Shaping a helical minibinder to a DUF4174 domain

A binder for this site must satisfy exposed hydrocarbon and charged groups within the same small area. On the target, a DUF4174 domain-containing protein from Rhodobacterales, leucine, valine and phenylalanine side chains lie among arginines, acidic residues and loops with accessible backbone. Covering the nonpolar surface risks stripping water from polar neighbours, which then need new partners. Every structure and binding outcome discussed here is computed, and none is measured.

Target sequence: MALGLAGSAAAADGRLFLPLAPERENLEAFRWSAQPVLVFAPDESDARYTVQIDALKSAERGLAERDIVVLTDTDPDAKGRLRAGLAVEGFDVLLVGKDGGVKLRQSTPLSVDELFSAIDAMPMRRREMAD

Starting 94-residue minibinder: SKWRKKALKKLKKLLKKAKKKDSKDGKRMKAFLKEAIELLEENPDLTRKEARIDLRIIKIQALVVIEEDDEEVEKIMEEFYELVKEMEEEEDDD

Structure prediction before any mutation:
Amino acid sequence: MALGLAGSAAAADGRLFLPLAPERENLEAFRWSAQPVLVFAPDESDARYTVQIDALKSAERGLAERDIVVLTDTDPDAKGRLRAGLAVEGFDVLLVGKDGGVKLRQSTPLSVDELFSAIDAMPMRRREMAD
Amino acid sequence: SKWRKKALKKLKKLLKKAKKKDSKDGKRMKAFLKEAIELLEENPDLTRKEARIDLRIIKIQALVVIEEDDEEVEKIMEEFYELVKEMEEEEDDD
């Protein structure tokens, strides 16, 4: 259904959604460059995971404008280092700011409005909000 | 358009630098740069604002995938980031 829209905003096809590598121990690569949203779930069919991913995909343009990347871990058996270090149980979603600090964390899906409001209130986002 | 020609020139220069790298990260950076070039060449109707968004997506994907083991690849990535940043700040010359 994306006929005739090649390379446009309609190419928001989940490109900002990438697996969280189990061996990744920290998010230092992202400091001052991106804002990771970590989404943990017990598997890909978890209802809260599906709701979370669908909501974020509907707003992918807004994610890109805010330098958000969504990093997913749906495999507890891989024993991912960040999963262990954050003591994740079941579904969990976190927003990590550009300063590396956890800004939001909850065990239920985070709405796009909550996500964008939290980011847009940060001092470092003021220049981008003046658009 | 002038913005497209300028961006393509810079992307192709970066691609030449990445082609000199035989490392795993060098090959990955090359792929991301090719994707950026194809985006601009294959989508003539893409506005500067739309291109900026798509190029930010490619930049962010590179941040996730590239492991930063290669200093020269890191320099290429920094130049790519600066190109995307410049597109946000340039006056419209369409």
């Amino acid at each position: 259904m994306a006929l005739g829209l090649a390379g446009s905003a309609a190419a928001a096809d989940g490109r900002l959604f990438l697996p969280l590598a189990p061996e990744r121990e920290n998010l230092e690569a992202f400091r001052w460059s991106a804002q990771p949203v970590l989404v943990f779930a017990p598997d890909e069919s978890d209802a809260r995971y599906t709701v979370q991913i669908d909501a974020l995909k509907s707003a992918e343009r807004g994610l890109a404008e805010r330098d958000i990347v969504v990093l997913t871990d749906t495999d507890p058996d891989a024993k991912g280092r960040l999963r262990a270090g954050l003591a994740v149980e079941g579904f969990d979603v976190l927003l990590v700011g550009k300063d590396g600090g956890v800004k939001l964390r909850q065990s239920t899906p985070l709405s796009v409005d909550e996500l964008f409001s939290a980011i847009d209130a940060m001092p470092m986002r003021r220049r981008e909000m003046a658009d | 358009s002038k913005w497209r020609k300028k961006a393509l020139k810079k992307l192709k220069k970066l691609l030449k630098k990445a082609k000199k790298k035989d490392s795993k990260d060098g090959k990955r950076m090359k792929a991301f740069l090719k994707e950026a070039i194809e985006l601009l060449e294959e989508n003539p109707d893409l506005t500067r604002k739309e291109a900026r968004i798509d190029l930010r997506i490619i930049k962010i994907q590179a941040l996730v995938v590239i492991e930063e083991d290669d200093e020269e690849v890191e320099k290429i990535m920094e130049e790519f980031y600066e190109l995307v940043k410049e597109m946000e700040e340039e006056e419209d010359d369409d």

Initially the binder's third helix makes most of the contacts, with Ile60, Leu63 and Val64 against the nonpolar patch. Each step mutates the parent, meaning the best design so far, and is compared with it. Mutations always refer to the binder.

Step 1. D54E/R56H alters the third helix, where Asp54 grazes target Ser8 and Arg15, and Arg56 pairs with target Asp67 and hydrogen-bonds to the backbone of Ala64 and Glu65. The change is predicted to hurt binding. No reliable complex emerges; losing the arginine's polar bonds may contribute, but the mutations are not separated here.

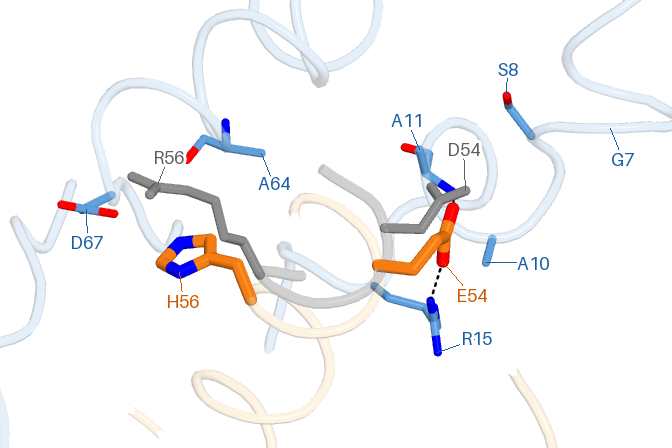
R56H and D54E near target Arg15, Ala64 and Asp67, with old side chains gray, new ones orange and target residues blue. Dashes in these pictures mark polar contacts in a single prediction; the discussion ignores those that don't recur across predictions.

Step 2. R28K/I57L/K59F/Q61E replaces Arg28, which has no lasting contact; Ile57, against target Arg15, Leu16 and Ala64; Lys59, paired with target Asp67; and Gln61, bonded to the target's Arg15 backbone. Compared with the parent, it produces much looser predicted binding. The placement becomes uncertain, perhaps because phenylalanine cannot form a salt bridge and glutamate cannot donate glutamine's hydrogen bond.

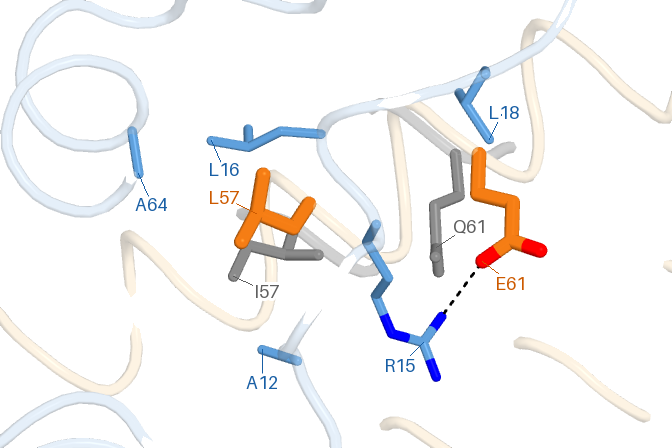
I57L and Q61E beside target Arg15, Leu16 and Ala64.

Step 3. E35S/Q61M changes partners of target Arg15: Glu35, in the second helix, pairs with its charge, and Gln61 bonds to its backbone. I read the prediction as a loss for binding. The model finds no dependable arrangement, plausibly because neither replacement reproduces the original polar interaction.

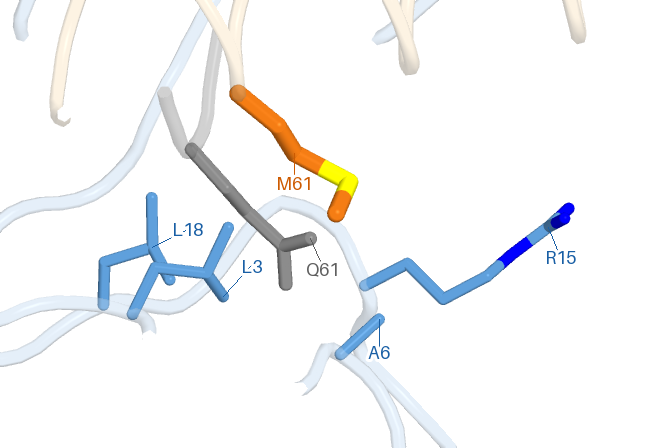
Q61M beside target Arg15 and Leu18.

Step 4. D54G/I57R exchanges Asp54, lightly touching target Ser8 and Arg15, and Ile57, resting on target Arg15, Leu16 and Ala64. Put simply, the binder is predicted to stick much less tightly. Its position is unresolved. Glycine may weaken the helix, and the new arginine may repel target Arg15.

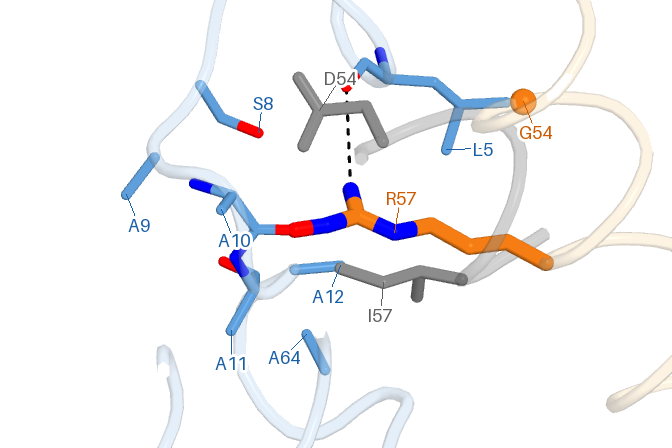
I57R and D54G near target Ser8, Ala12 and Ala64.

Step 5. D54L/R56I/I60F/V64Y changes the peripheral Asp54, the Arg56 that pairs with target Asp67, and the nonpolar centre. There, Ile60 meets target Leu16, Asp67 and Val69, while Val64 meets target Leu18, Phe30 and Leu71. Predicted recognition is far poorer than in the parent. No credible complex forms, and crowding by the aromatic rings cannot be distinguished from lost polar bonds.

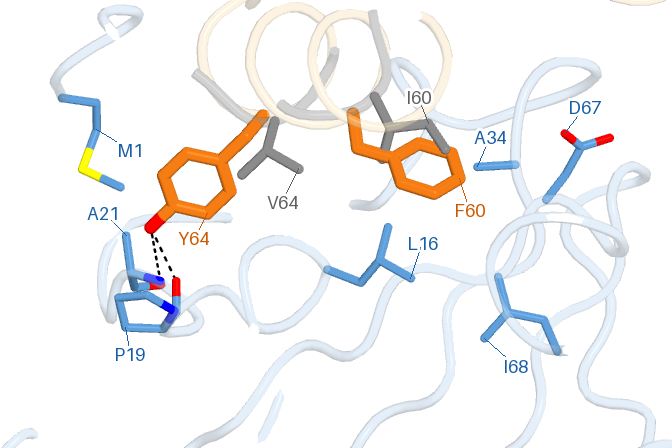
I60F and V64Y near target Leu16, Pro19 and Ala34.

Step 6. D54E/V65K lengthens the acid that brushes target Arg15 and replaces Val65, a third-helix residue without a steady partner. The prediction suggests that the binder may well bind more avidly, and both mutations are carried forward. Glu54 forms a salt bridge with target Arg15, presumably through its extra reach, while Glu35 gives up its own. The binder shifts, losing Arg56's bond to target Ala64 and Val64's contact with target Leu71. Lys65 finds no partner, but cannot be dismissed on that ground.

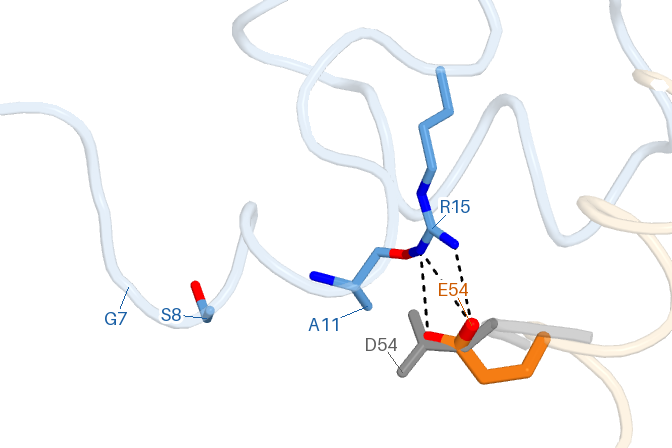
D54E beside target Ser8 and Arg15.

Step 7. R56Y replaces the arginine that now pairs with target Asp67 and bonds to the Glu65 backbone. The change is predicted to be about neutral, and the parent stays. Tyr56 lies against target Leu16, Ala34 and Ala64 and bonds to the backbone of Asp67 and Ile68. As the binder moves, Arg52 pairs with target Asp67, but Lys59 and Ile60 leave that residue and Leu63 leaves target Ser33. Gains and losses appear to cancel.

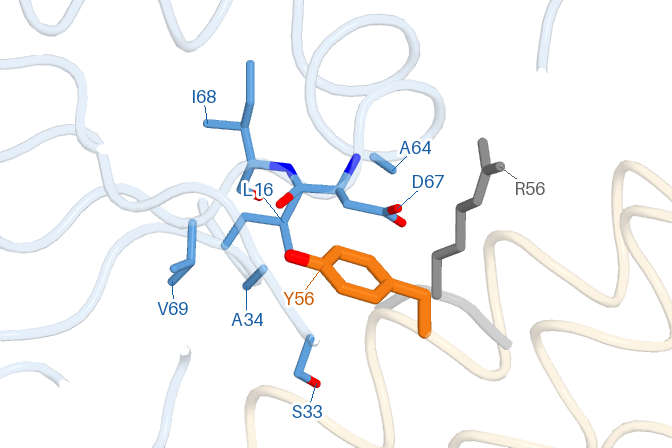
R56Y among target Leu16, Ala34, Asp67 and Ile68.

Step 8. E54S/Y81Q changes the glutamate paired with target Arg15 and a fourth-helix tyrosine hydrogen-bonded to target Lys98. Relative to the parent, it produces looser predicted binding. Ser54 has no stable partner, and Gln81 only skims target Ser33 and Asp67. In the shifted complex, Glu35 and Gln61 engage target Arg15, seemingly without making up the loss, and Lys85 approaches the like-charged target Arg126.

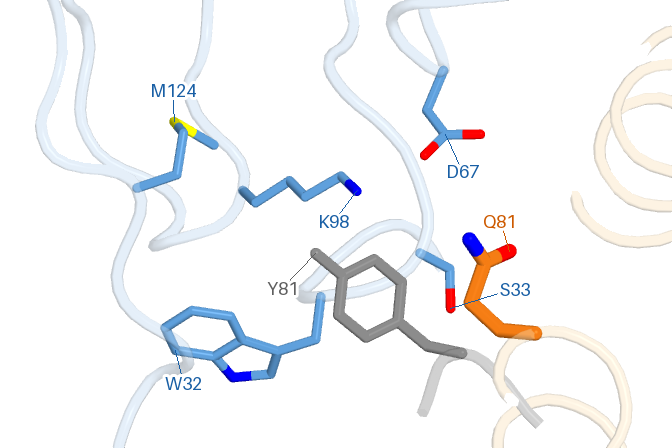
Y81Q near target Ser33, Asp67 and Lys98.

Step 9. R56D reverses the charge of the residue that binds target Asp67 and the Glu65 backbone. To my reading, this is a large predicted loss. The complex is no longer well defined, probably because a carboxylate is repelled by these acidic residues and cannot donate a hydrogen bond to a backbone carbonyl.

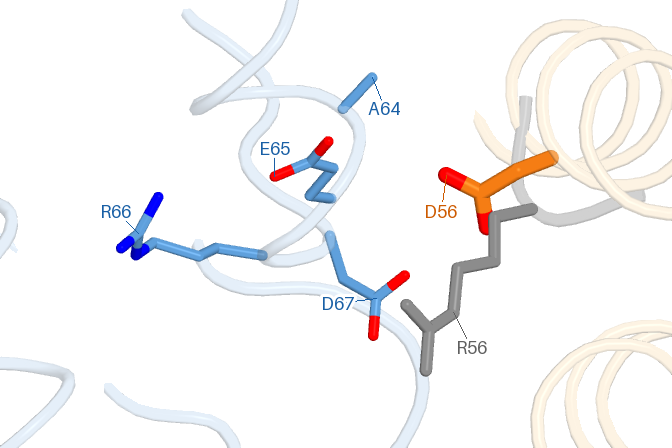
R56D near target Glu65 and Asp67.

Step 10. R56H puts an imidazole in place of the same arginine, the partner of target Asp67 and Glu65. In short, the binder is predicted to stick much more tightly, and His56 is retained. It rests on target Asp67 and bonds to the Ile68 backbone. Arg52, Ile53 and Ile60 gain contact with target Glu65, Ala11 and Leu18 respectively, while the contacts of Lys59, Ile60 and Leu63 lost in step 7 disappear again. A compact ring may seat the helix better than arginine or tyrosine. Yet this design differs from that of step 1 only by V65K, so the benefit appears to depend on Lys65, for reasons the contacts do not reveal.

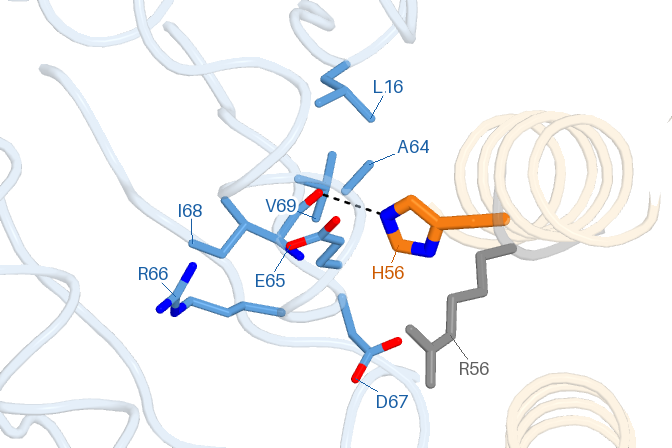
R56H beside target Ala64, Asp67 and Ile68.

Step 11. E50D/A62L/Y81N/E89K changes Glu50 and Ala62, both unengaged in the third helix, and two fourth-helix residues. Tyr81 now touches target Trp32, Ser33, Asp67, Lys98 and Met124, and Glu89 pairs with target Arg125. Predicted recognition improves over the parent, and all four mutations are kept. Asp50 pairs with target Arg61, and Asn81 bonds to target Ser33 and the Trp32 backbone; Leu62 and Lys89 have no steady partners. A shift brings Ile53, His56 and Leu63 onto target Arg61, Ala64 and Ser33 respectively, while Leu63 leaves target Ala29 and both it and Ile66 lose backbone bonds to target Arg24. The new polar pairings may explain the gain, though no mutation is isolated.

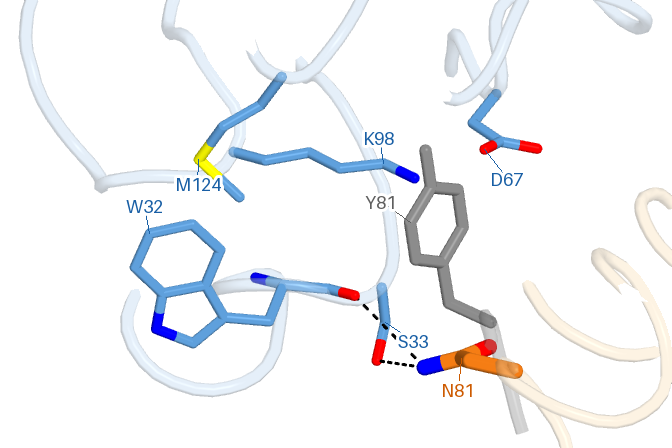
Y81N near target Trp32, Ser33 and Lys98.

Step 12. R52F/E54Y replaces Arg52, which now pairs with target Asp67 and bonds to the backbone of Ala64 and Glu65, and Glu54, the partner of target Arg15. The modelled binder may well bind far less avidly. It settles into no trustworthy position, consistent with aromatic rings being unable to replace these salt bridges.

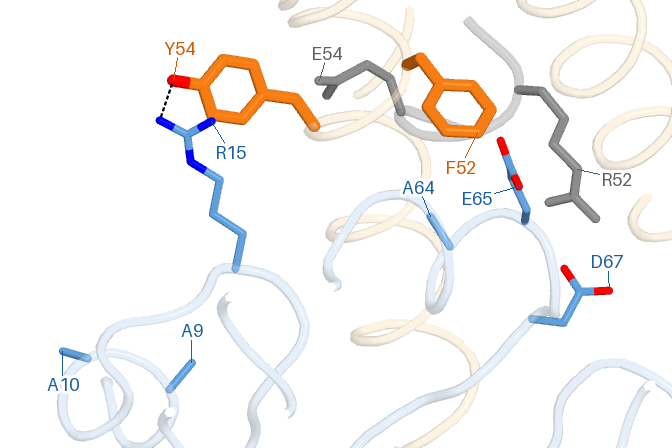
E54Y and R52F near target Arg15, Glu65 and Asp67.

Step 13. L63V shortens the leucine lying against target Phe30 and Ser33. The change is predicted to hurt binding. Val63 keeps target Phe30 and touches Ala29 but misses Ser33, while Gln61 gains a bond to the target's Arg15 backbone. Leucine probably fills this space better, and it also suits a helix better than valine.

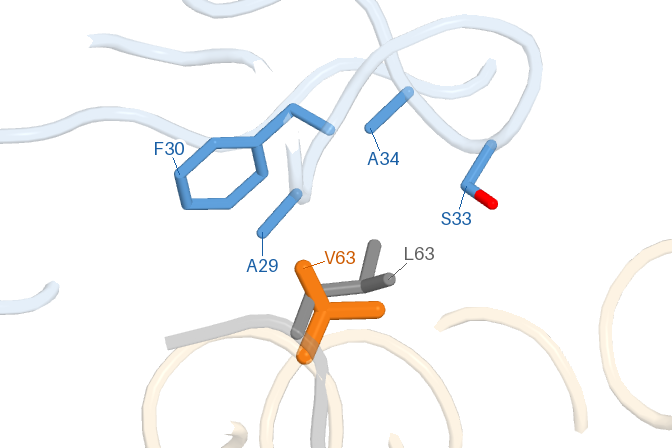
L63V beside target Ala29, Phe30 and Ser33.

Step 14. L39R/I53L/K59I/L63E alters the unengaged second-helix Leu39; Ile53, against target Arg61 and Ala64; Lys59, now bonded to the target's Ser33 backbone; and Leu63, against target Phe30 and Ser33. It produces much looser predicted binding than the parent. The docking is unreliable, and a charge placed against target Phe30 is one plausible cause among several.

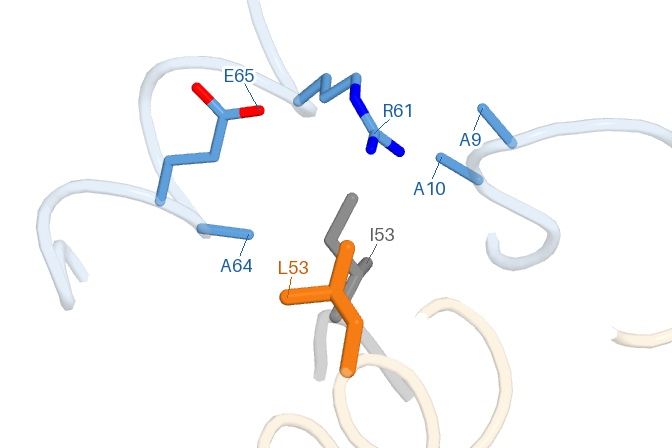
I53L near target Arg61, Ala64 and Glu65.

Step 15. E54M/L63A changes the glutamate paired with target Arg15 and the leucine covering target Phe30 and Ser33. I take the prediction as a large loss for binding. No clear binding mode remains. Methionine cannot form the salt bridge, and alanine probably leaves a gap, extending the trend seen with valine.

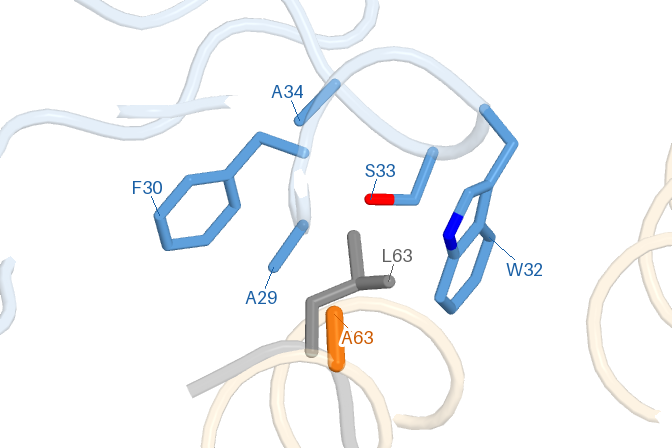
L63A beside target Phe30 and Ser33.

Step 16. R52I substitutes a branched hydrocarbon for the arginine that engages target Ala64, Glu65 and Asp67. Put plainly, the binder is predicted to stick less tightly. Ile52 makes no lasting contact. His56 and Lys59 form polar interactions with target Asp67, and binder Glu78 pairs with target Arg126, but these apparently cannot replace a guanidinium that serves both acid and backbone.

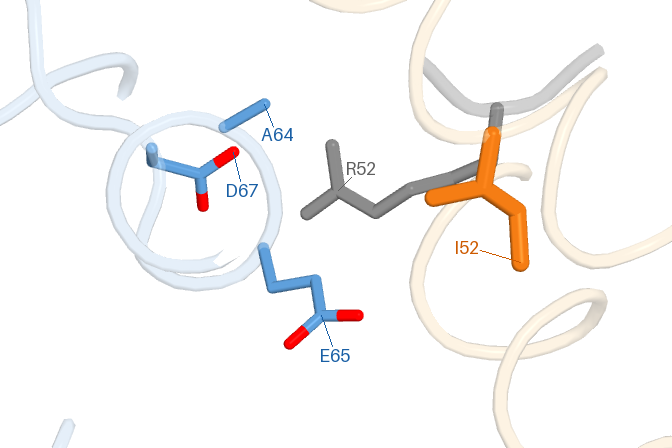
R52I near target Ala64, Glu65 and Asp67.

Step 17. I57W enlarges the isoleucine now set against target Ala12 and Arg15. Predicted recognition is poorer than in the parent. Trp57 keeps target Arg15 but loses Ala12, suggesting that a broad indole fits this loop less well than a compact aliphatic group.

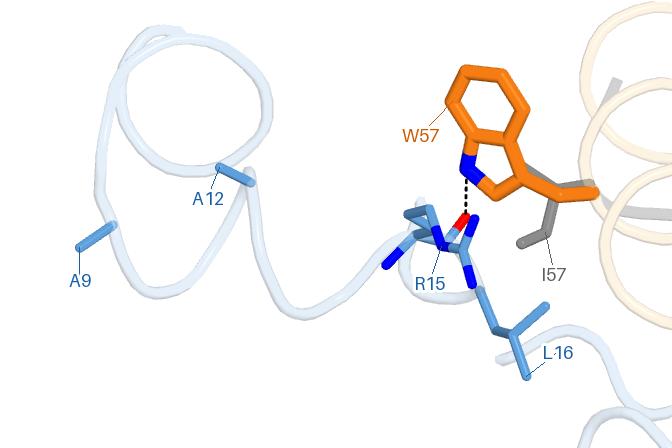
I57W beside target Ala12 and Arg15.

Step 18. K49L/E54F/K59E/K85R changes Lys49, at the fringe of target Arg61; Glu54, paired with target Arg15; Lys59, bonded to target Ser33; and the unengaged fourth-helix Lys85. By prediction, the binder may well bind much less avidly. Its placement is indeterminate. Removing the Glu54 salt bridge and putting an acid near target Asp67 could each contribute.

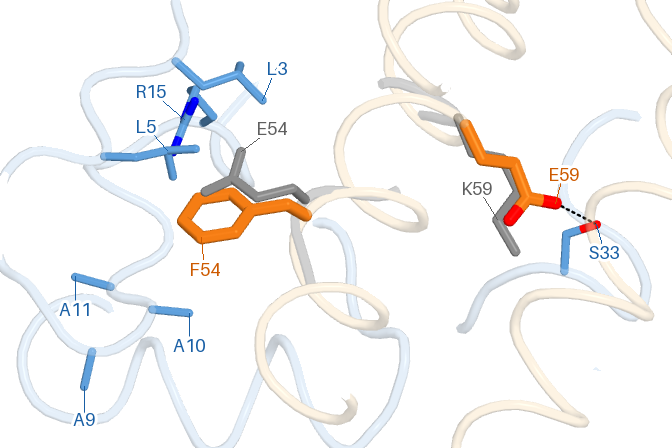
E54F and K59E near target Arg15 and Ser33.

Step 19. K49E/R52F/I57A/I60M runs along the third helix. Lys49 skims target Arg61, Arg52 binds target Ala64, Glu65 and Asp67, Ile57 meets target Ala12 and Arg15, and Ile60 covers target Leu16, Leu18 and Val69. The change is predicted to hurt binding greatly. In the shifted complex Glu49 pairs with target Arg61, Lys59 with target Asp67, and His56 touches target Leu16. However, Phe52 merely leans on target Ala64 and Glu65, Ala57 keeps only target Arg15, and Met60 retains target Val69 while trading both leucines for Ala34. The new salt bridges seem unable to offset these losses.

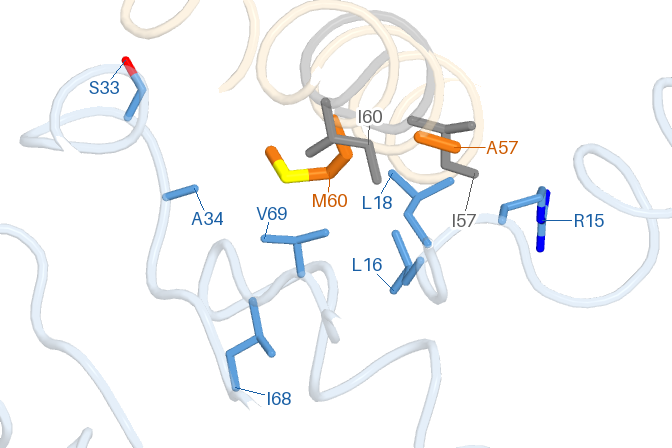
I60M and I57A near target Arg15, Leu16, Leu18 and Val69.

The best design overall is that of step 11, carrying E50D/D54E/R56H/A62L/V65K/Y81N/E89K. It is predicted to bind far better than the starting design, through a confidently modelled interface.

Final sequence: SKWRKKALKKLKKLLKKAKKKDSKDGKRMKAFLKEAIELLEENPDLTRKDARIELHIIKIQLLVKIEEDDEEVEKIMEEFNELVKEMEKEEDDD

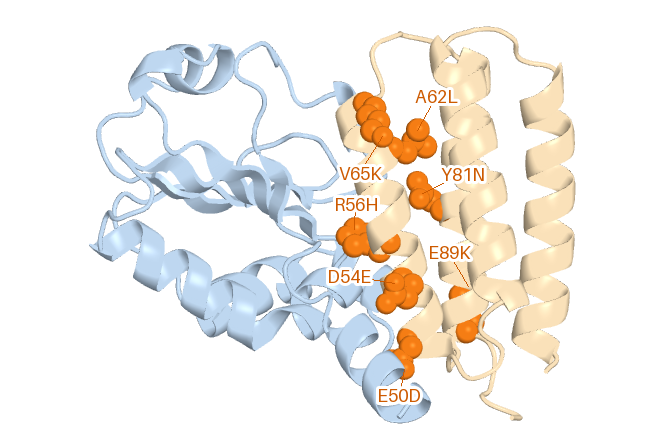
The whole final complex, with the target pale blue, the binder pale orange and side chains that differ from the start as orange spheres.

For this target, the predictions favor a helix with an aliphatic centre and matched polar edges. Binder Ile60, Leu63 and Val64 cover target Leu16, Leu18, Phe30 and Val69, flanked by binder Ile53 and Ile57. Single mutations support leucine at 63, isoleucine at 57, arginine at 52 for target Asp67 and the nearby backbone, and histidine at 56 for the target's Ile68 backbone, the last in the presence of binder Lys65. Evidence from combined mutations also favors acids at binder positions 50 and 54, facing target Arg61 and Arg15, and hydrogen-bonding side chains at 59 and 81, facing target Ser33. The predictions argue against an acid at 56, a hydrophobic residue at 52, a shorter side chain at 63 and a bulky ring at 57. Less directly, they discourage removing the charge at 54 or replacing Ile60 and Val64.